# Designing a minibinder against a Pseudomonas ankyrin repeat protein

The target was an ankyrin repeat domain-containing protein from Pseudomonas.

Target sequence: MGLIALLALAGSSQAEPGVRVIDGRGCLLGLTTGEQTQTQPTLAFVGALYDEPGIRREVLLQMAQTALATGCPADEPVDAGGLTPLNAAILFNRPDLVALLLRYGADPERRIARPGKASDGWNAYQLQAFLKQKRPLDRSAIDRLLDEHRQRAARP

Starting binder: MIIDLDNLSKEELREILQENLEEVNKSNIPLPYILRRIRRKLSREEYEDLDFIDDEEEEEEEDEE

Backbone model:
């Protein structure tokens, strides 16, 4: 009855092409390219497209903030490799996303789960320190955000 | 552009997200490109940088002019 109807909706692929919210809170997006729909977390979508020149950065930032404000988990990995939204934003050098994620409770002490890799067990501070050493990009904005967060956590 | 969202209902927040998605859908960026972009950003290549010395320029193909 109602259960069967829900399963039938989950199996349908007759939606129009495009990107749409597919869950009640806005944490999951459906990307339809014909008869197939692929699911992506909203925060993964924003993080992957944040530097795309055809989409205004302000729109992507607002999408991420809206998803976090509805209660989407800030630290849930964006892929099977264990990369969190915060660590992805650090990897891609996106200080606006780092600031947003920290504001909504992302934990820079959470450790990356990459068994067998040198980065296994790193937190956001270790990741940033490594990236400063290895890449020529200016990372000072992320340094300030992580330092301010660390000092705030130590004081109260 | 970050709006104070603390006082908005879940319905209002969802409407904001839907409006943002309408702008993405109007961007004329093909969905197969978006899916490939997502897959590339989450690919092993991005993870491999965490485990290697970066001896060469780090360029993403889509930023080349």
């Amino acid at each position: 009855m109602g259960l069967i109807a829900l399963l039938a909706l989950a199996g349908s692929s007759q939606a129009e092409p495009g990107v749409r919210v597919i869950d009640g809170r806005g944490c999951l997006l459906g990307l339809t390219t014909g008869e197939q729909t692929q699911t992506q977390p909203t925060l993964a979508f924003v993080g992957a497209l944040y530097d795309e020149p055809g989409i205004r950065r302000e729109v992507l930032l607002q999408m991420a903030q809206t998803a976090l404000a509805t209660g989407c988990p800030a630290d849930e990995p964006v892929d099977a490799g264990g990369l969190t939204p915060l660590n992805a934003a650090i990897l891609f050098n996106r200080p606006d996303l780092v600031a947003l994620l920290l504001r909504y409770g992302a934990d820079p002490e959470r450790r990356i789960a990459r068994p067998g890799k040198a980065s296994d067990g790193w937190n956001a501070y270790q990741l940033q320190a490594f990236l400063k050493q290895k890449r020529p990009l200016d990372r000072s904005a992320i340094d300030r955000l992580l330092d301010e967060h660390r000092q705030r956590a130590a004081r109260p | 552009m970050i709006i104070d969202l603390d006082n908005l209902s879940k319905e209002e927040l969802r409407e904001i997200l839907q409006e943002n998605l309408e702008e993405v859908n109007k961007s004329n960026i093909p969905l197969p490109y978006i899916l490939r972009r997502i897959r590339r950003k989450l690919s092993r290549e991005e993870y491999e940088d965490l485990d290697f010395i970066d001896d060469e320029e780090e360029e993403e193909e889509e930023d080349e002019e």

All structures and binding outcomes described here were computed, and none was measured.

## Contacts along the two helices

The first step combined L13Q in helix 1 with L35F in helix 2, and the predicted effect on binding was neutral. Leu13 had rested on the target's Thr66, Ala69 and Thr70, of which glutamine kept only Thr70. Phe35 retained leucine's contacts with target Leu31 and Gln38 and added Thr33. The loss and gain may have offset each other. The starting design remained the parent, the best design so far, on which each step was built.

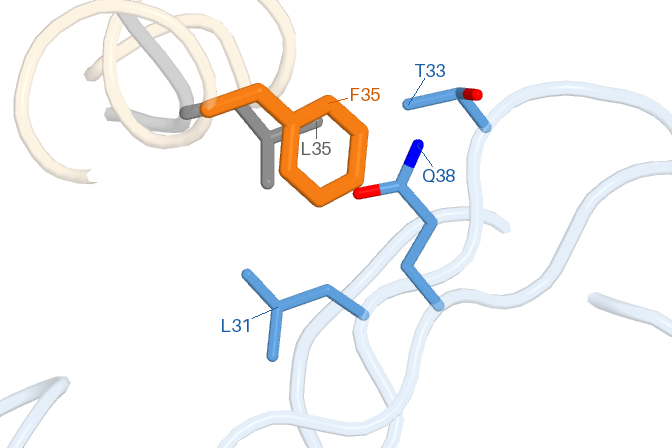
L35F beside target Leu31, Thr33 and Gln38, with the old side chain in gray, the new one in orange and target residues in blue. Each close-up shows one of several predicted models, with close polar atoms joined by dashes; the text counts only contacts that most of the models share.

Binding strength for the E62R variant seemed, by prediction, level with the parent's. Neither glutamate nor arginine made a lasting contact from this late position in helix 2, which probably explains why reversing the charge mattered so little. The parent was kept.

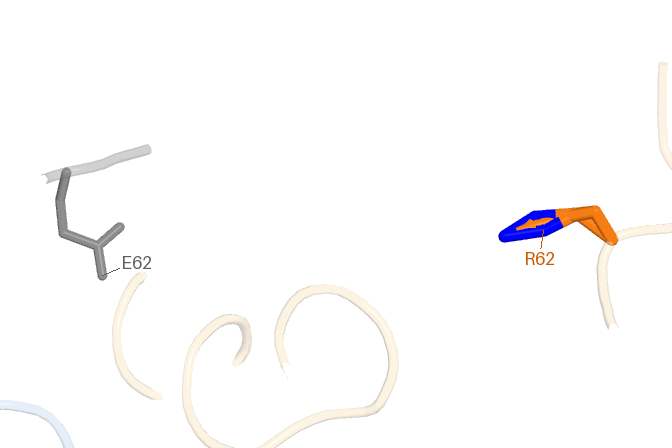
E62R, with the old binder laid onto the new pose and no target residue near enough to draw.

The binder was next changed by L50G, with no net effect on modelled binding. Leu50, in helix 2, had lain against target Leu91, Ser119 and Leu127, and glycine gave up these contacts. However, the binder shifted, and among other changes its Asp6 formed a salt bridge with target Arg103, perhaps compensating. Glycine was not adopted.

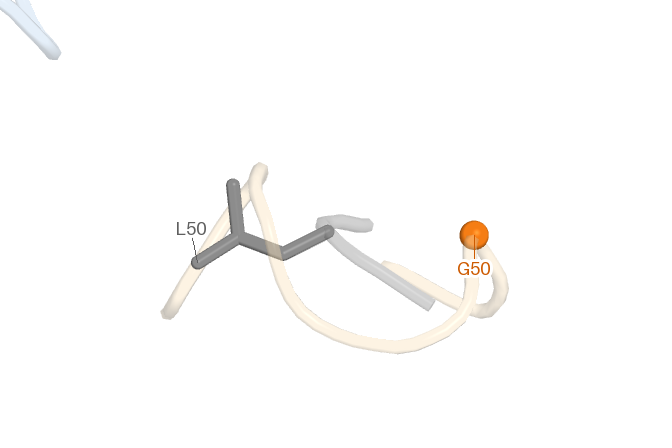
L50G, with the old binder laid onto the new pose and no target residue within drawing range.

For L50I, predicted affinity did not depart from the parent's. Isoleucine kept target Ser119 but exchanged Leu91 and Leu127 for Phe130. Together with the glycine result, this suggested that little depended on the side chain at position 50. Leucine stayed.

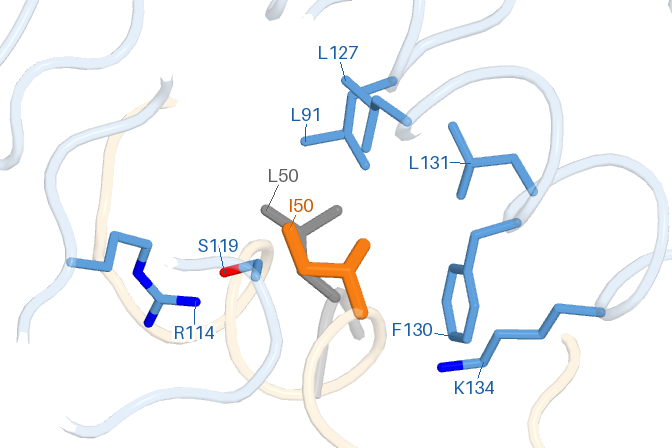
L50I among target residues including Leu91, Ser119, Leu127 and Phe130.

## Position 20 and the far part of helix 2

In a word, the prediction for N20Q was better. Asn20, in helix 1, had touched target Val59 and Met63 and hydrogen-bonded to Gln62. Glutamine, longer by one methylene group, left Val59, lay against Gln62 and Met63, and hydrogen-bonded to both the Gln62 backbone and Thr66. The extra reach probably let its amide find more polar partners on this target helix. The variant became the parent.

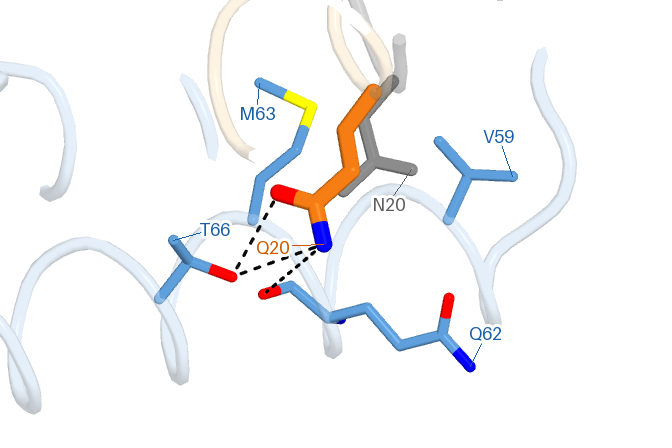
N20Q with target Val59, Gln62, Met63 and Thr66.

The variant carrying E46A and D51P, both in helix 2, showed no change in computed affinity. Glu46 had made a hydrogen bond with target Arg135 through backbone atoms, whereas alanine only grazed Leu91. The binder's Asp51 had paired with target Arg114 and touched Lys117, whereas proline just brushed Ala118. The contacts do not explain why these losses cost so little. Neither substitution was retained.

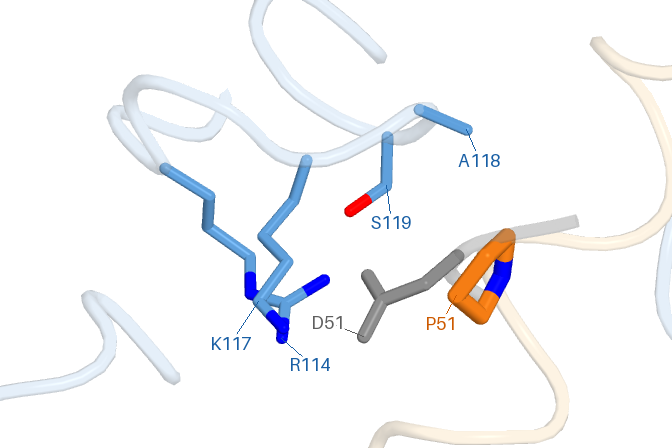
D51P near target Arg114, Lys117, Ala118 and Ser119.

The effect of Q20H, judged against the parent, was a reduction in predicted binding. Histidine sat against target Val59, Gln62 and Met63 but made neither of glutamine's hydrogen bonds. Its rigid ring, like the shorter asparagine, apparently could not place a polar group at Thr66. Gln20 was kept.

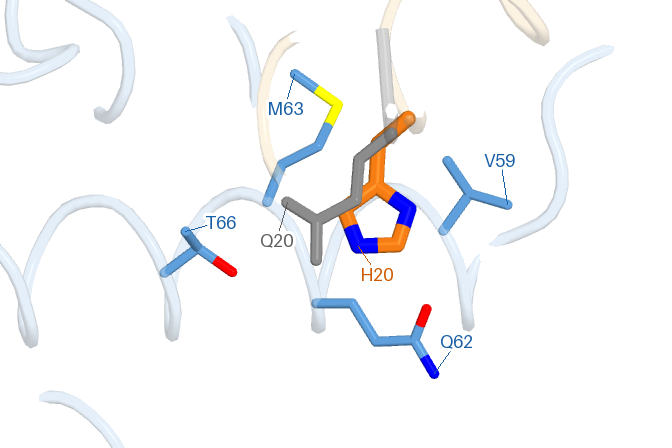
Q20H with target Val59, Gln62, Met63 and Thr66.

## The N-terminal loop and helix 2

With I3L and L31I together, modelled binding strength was higher than the parent's. In the N-terminal loop, Leu3 did what isoleucine had done, touching target Gln62 and making a backbone hydrogen bond to Gln65. At the start of helix 2, Ile31 kept leucine's contacts with target Gly18 and Thr33 and added target Leu31 and Thr32. Its branched shape may have suited these strands, but neither substitution was tested alone, so the credit cannot be assigned. Both were carried forward.

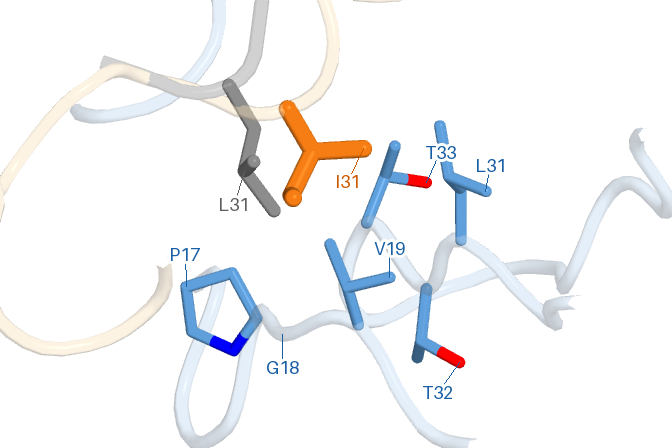
L31I against target Pro17, Gly18, Val19, Leu31, Thr32 and Thr33.

The binder was then changed by E46L, and predicted binding was enhanced. In this parent, Glu46 lay on target Leu91 and Phe92, a nonpolar setting for a carboxylate. Leucine kept those neighbours and extended to Leu83 and Ala88. It probably filled the hydrophobic patch without the cost of stripping water from a charge. Alanine, in the earlier neutral pair, had been uncharged too but had hardly reached the patch. Leu46 joined the parent.

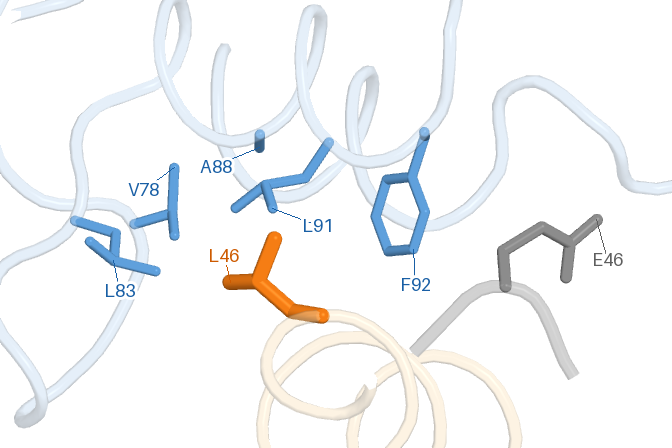
E46L with target Val78, Leu83, Ala88, Leu91 and Phe92, the old binder laid onto the new pose.

For P32V, predicted affinity declined from the parent's. Both residues touched target Thr33, but the binder's neighbouring Tyr33 lost its hydrogen bond and packing with target Glu52. Proline often suits the first turn of a helix, and here it may have helped hold the tyrosine in place. Pro32 was retained.

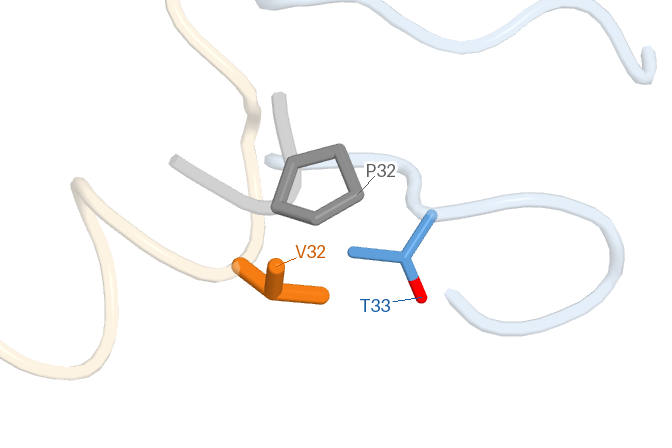
P32V next to target Thr33.

## The target-facing sides of both helices

The modelled outcome of L21W was far worse. Leu21, in helix 1, had nestled among target Val19, Arg20, Val21, Leu29 and Met63. Tryptophan lost Arg20 and reached Phe45, Val46 and Leu49, but the binder moved, and its Arg14 lost a hydrogen bond to the target's Val21 backbone. The ring was probably too bulky for the site, and the parent stood.

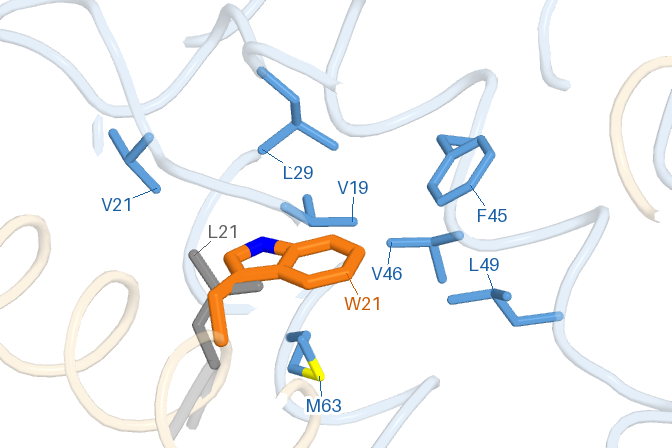
L21W among target Val19, Val21, Leu29, Phe45, Val46, Leu49 and Met63.

Variant R37Y gave no change in computed affinity. Arg37, in helix 2, had touched target Leu49 and formed salt bridges with target Asp51 and Glu52. Tyrosine kept Leu49, lay against Glu52 and hydrogen-bonded to its backbone, apparently an even exchange for the charge pairing. Arginine stayed.

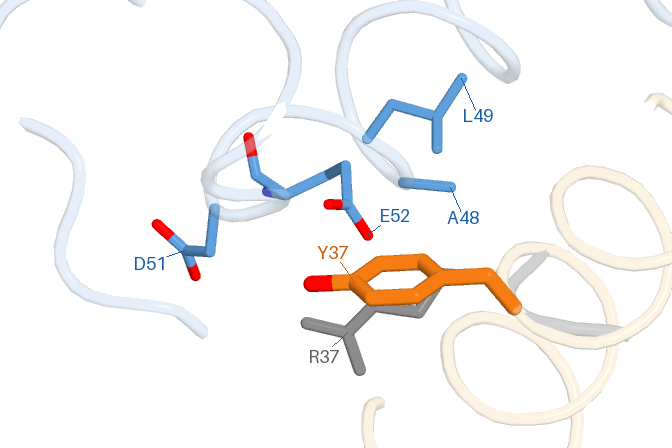
R37Y with target Ala48, Leu49, Asp51 and Glu52.

The joint effect of L17F and L35E on predicted binding was neutral. In helix 1, Phe17 kept leucine's contacts with target Val21, Gly26, Thr42 and Met63 and added Leu29 and Thr66, while the binder's Arg14 changed its hydrogen-bonding partners. Glu35 touched target Leu31 and Gln38 just as leucine had. Opposing effects could have been hidden within the pair, which was not carried forward.

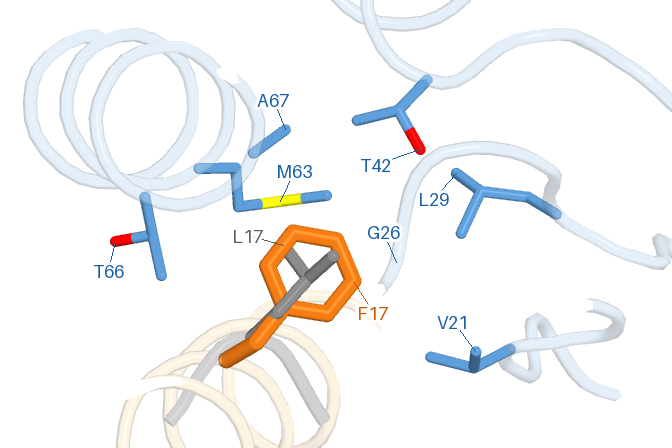
L17F among target residues including Val21, Gly26, Leu29, Thr42, Met63 and Thr66.

Modelled binding for V24W was weaker than the parent's. Val24, in helix 1, had touched only target Ile55, while tryptophan also reached Val19, Phe45, Leu49 and Leu60. The binder's Arg37, however, lost its salt bridge with target Asp51. Since Tyr37 had done without that bridge, crowding by the large ring seems the likelier cause. Valine was kept.

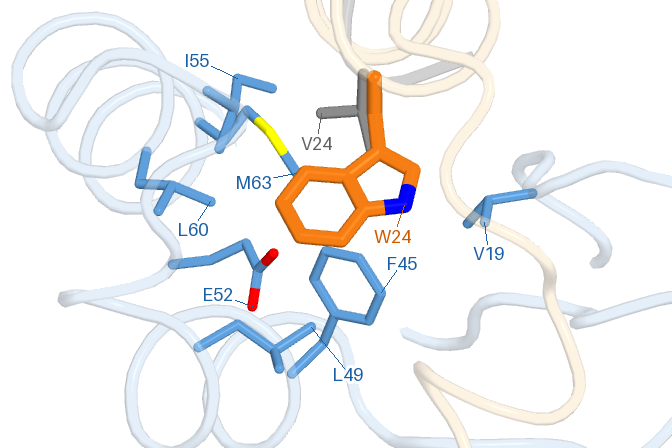
V24W with target residues including Val19, Phe45, Leu49, Ile55 and Leu60.

When the binder was changed by L21F, predicted binding was severely impaired. Phenylalanine kept most of leucine's neighbours, lost target Arg20 and added Thr42 and Phe45. The contacts alone do not account for so large a drop, but both aromatic residues had now fared badly here, suggesting a site that fits leucine's size and shape. Leu21 remained.

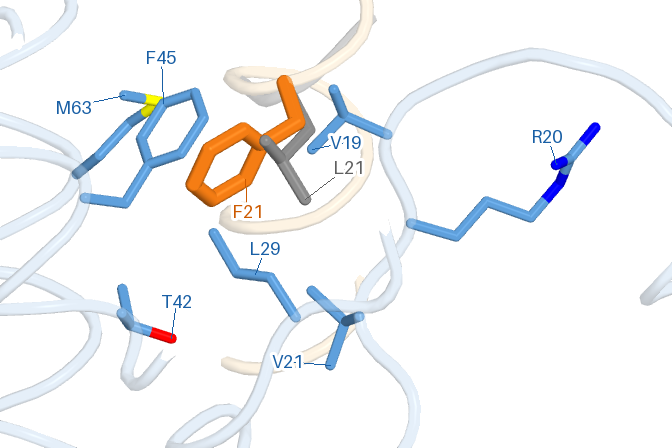
L21F among target Val19, Arg20, Val21, Leu29, Thr42, Phe45 and Met63.

For R14I, computed affinity stayed about where the parent's was. Arg14, in helix 1, had hydrogen-bonded to the backbone of target Val21 and Asp23 and rested on Val21 and Gly24. Isoleucine touched only Arg25. Hydrogen bonds that compete with water often yield little net benefit, which may have been the case here. The parent was unchanged.

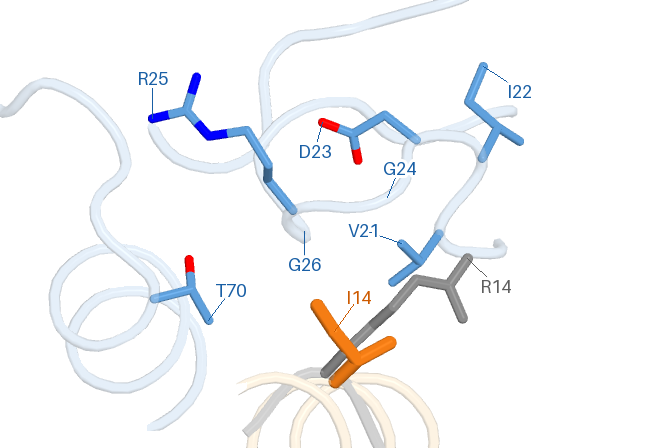
R14I beside the target segment from Val21 to Gly26, along with Thr70.

The prediction for R37F with L46H was much worse. Phe37 lay on target Leu49 and Glu52 without arginine's salt bridges. His46 made a backbone hydrogen bond with target Arg135 but kept only Phe92 from leucine's hydrophobic patch. The earlier tolerance of Tyr37 points toward the polar histidine as the cause, although phenylalanine also lacks tyrosine's hydroxyl and the two effects were not separated. Neither substitution was adopted.

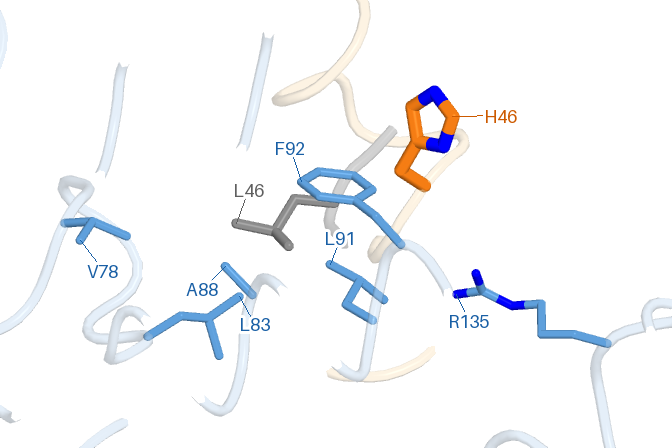
L46H with target Val78, Leu83, Ala88, Leu91, Phe92 and Arg135.

## The whole interface

The best design carried I3L, N20Q, L31I and E46L. It was predicted to bind far better than the starting design, with a confidently modelled interface.

Final binder: MILDLDNLSKEELREILQEQLEEVNKSNIPIPYILRRIRRKLSRELYEDLDFIDDEEEEEEEDEE

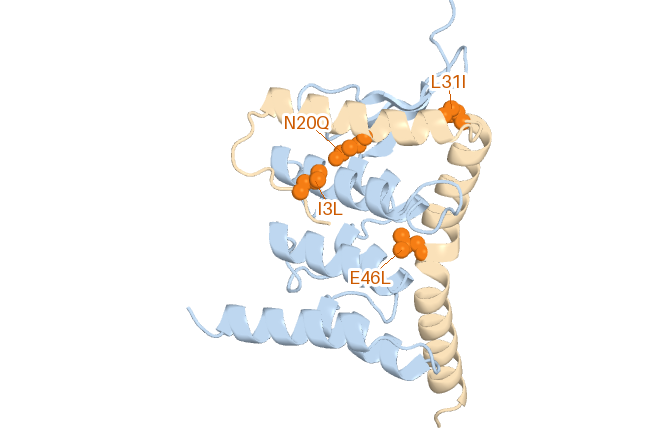
The final complex, with the target in pale blue, the binder in pale orange and side chains that differ from the start as orange spheres.

The predictions favored an interface carried by binder positions 20, 21 and 46. Position 20 did best with glutamine, long and flexible enough to hydrogen-bond with target Thr66. Position 21 called for leucine against target Val19, Val21, Leu29 and Met63. Position 46 preferred a substantial aliphatic side chain on target Leu83, Ala88, Leu91 and Phe92. Val24 and Pro32 were worth preserving, and Leu3 and Ile31 were favored as a pair. Binder positions 14, 37, 50 and 62 tolerated the single substitutions tried.

The predictions argued against aromatic rings at position 21, tryptophan at 24, histidine at 20, valine at 32 and, less certainly, polar or charged residues at 46. They favored side chains matched to each site in size and polarity over those that merely touched more of the target.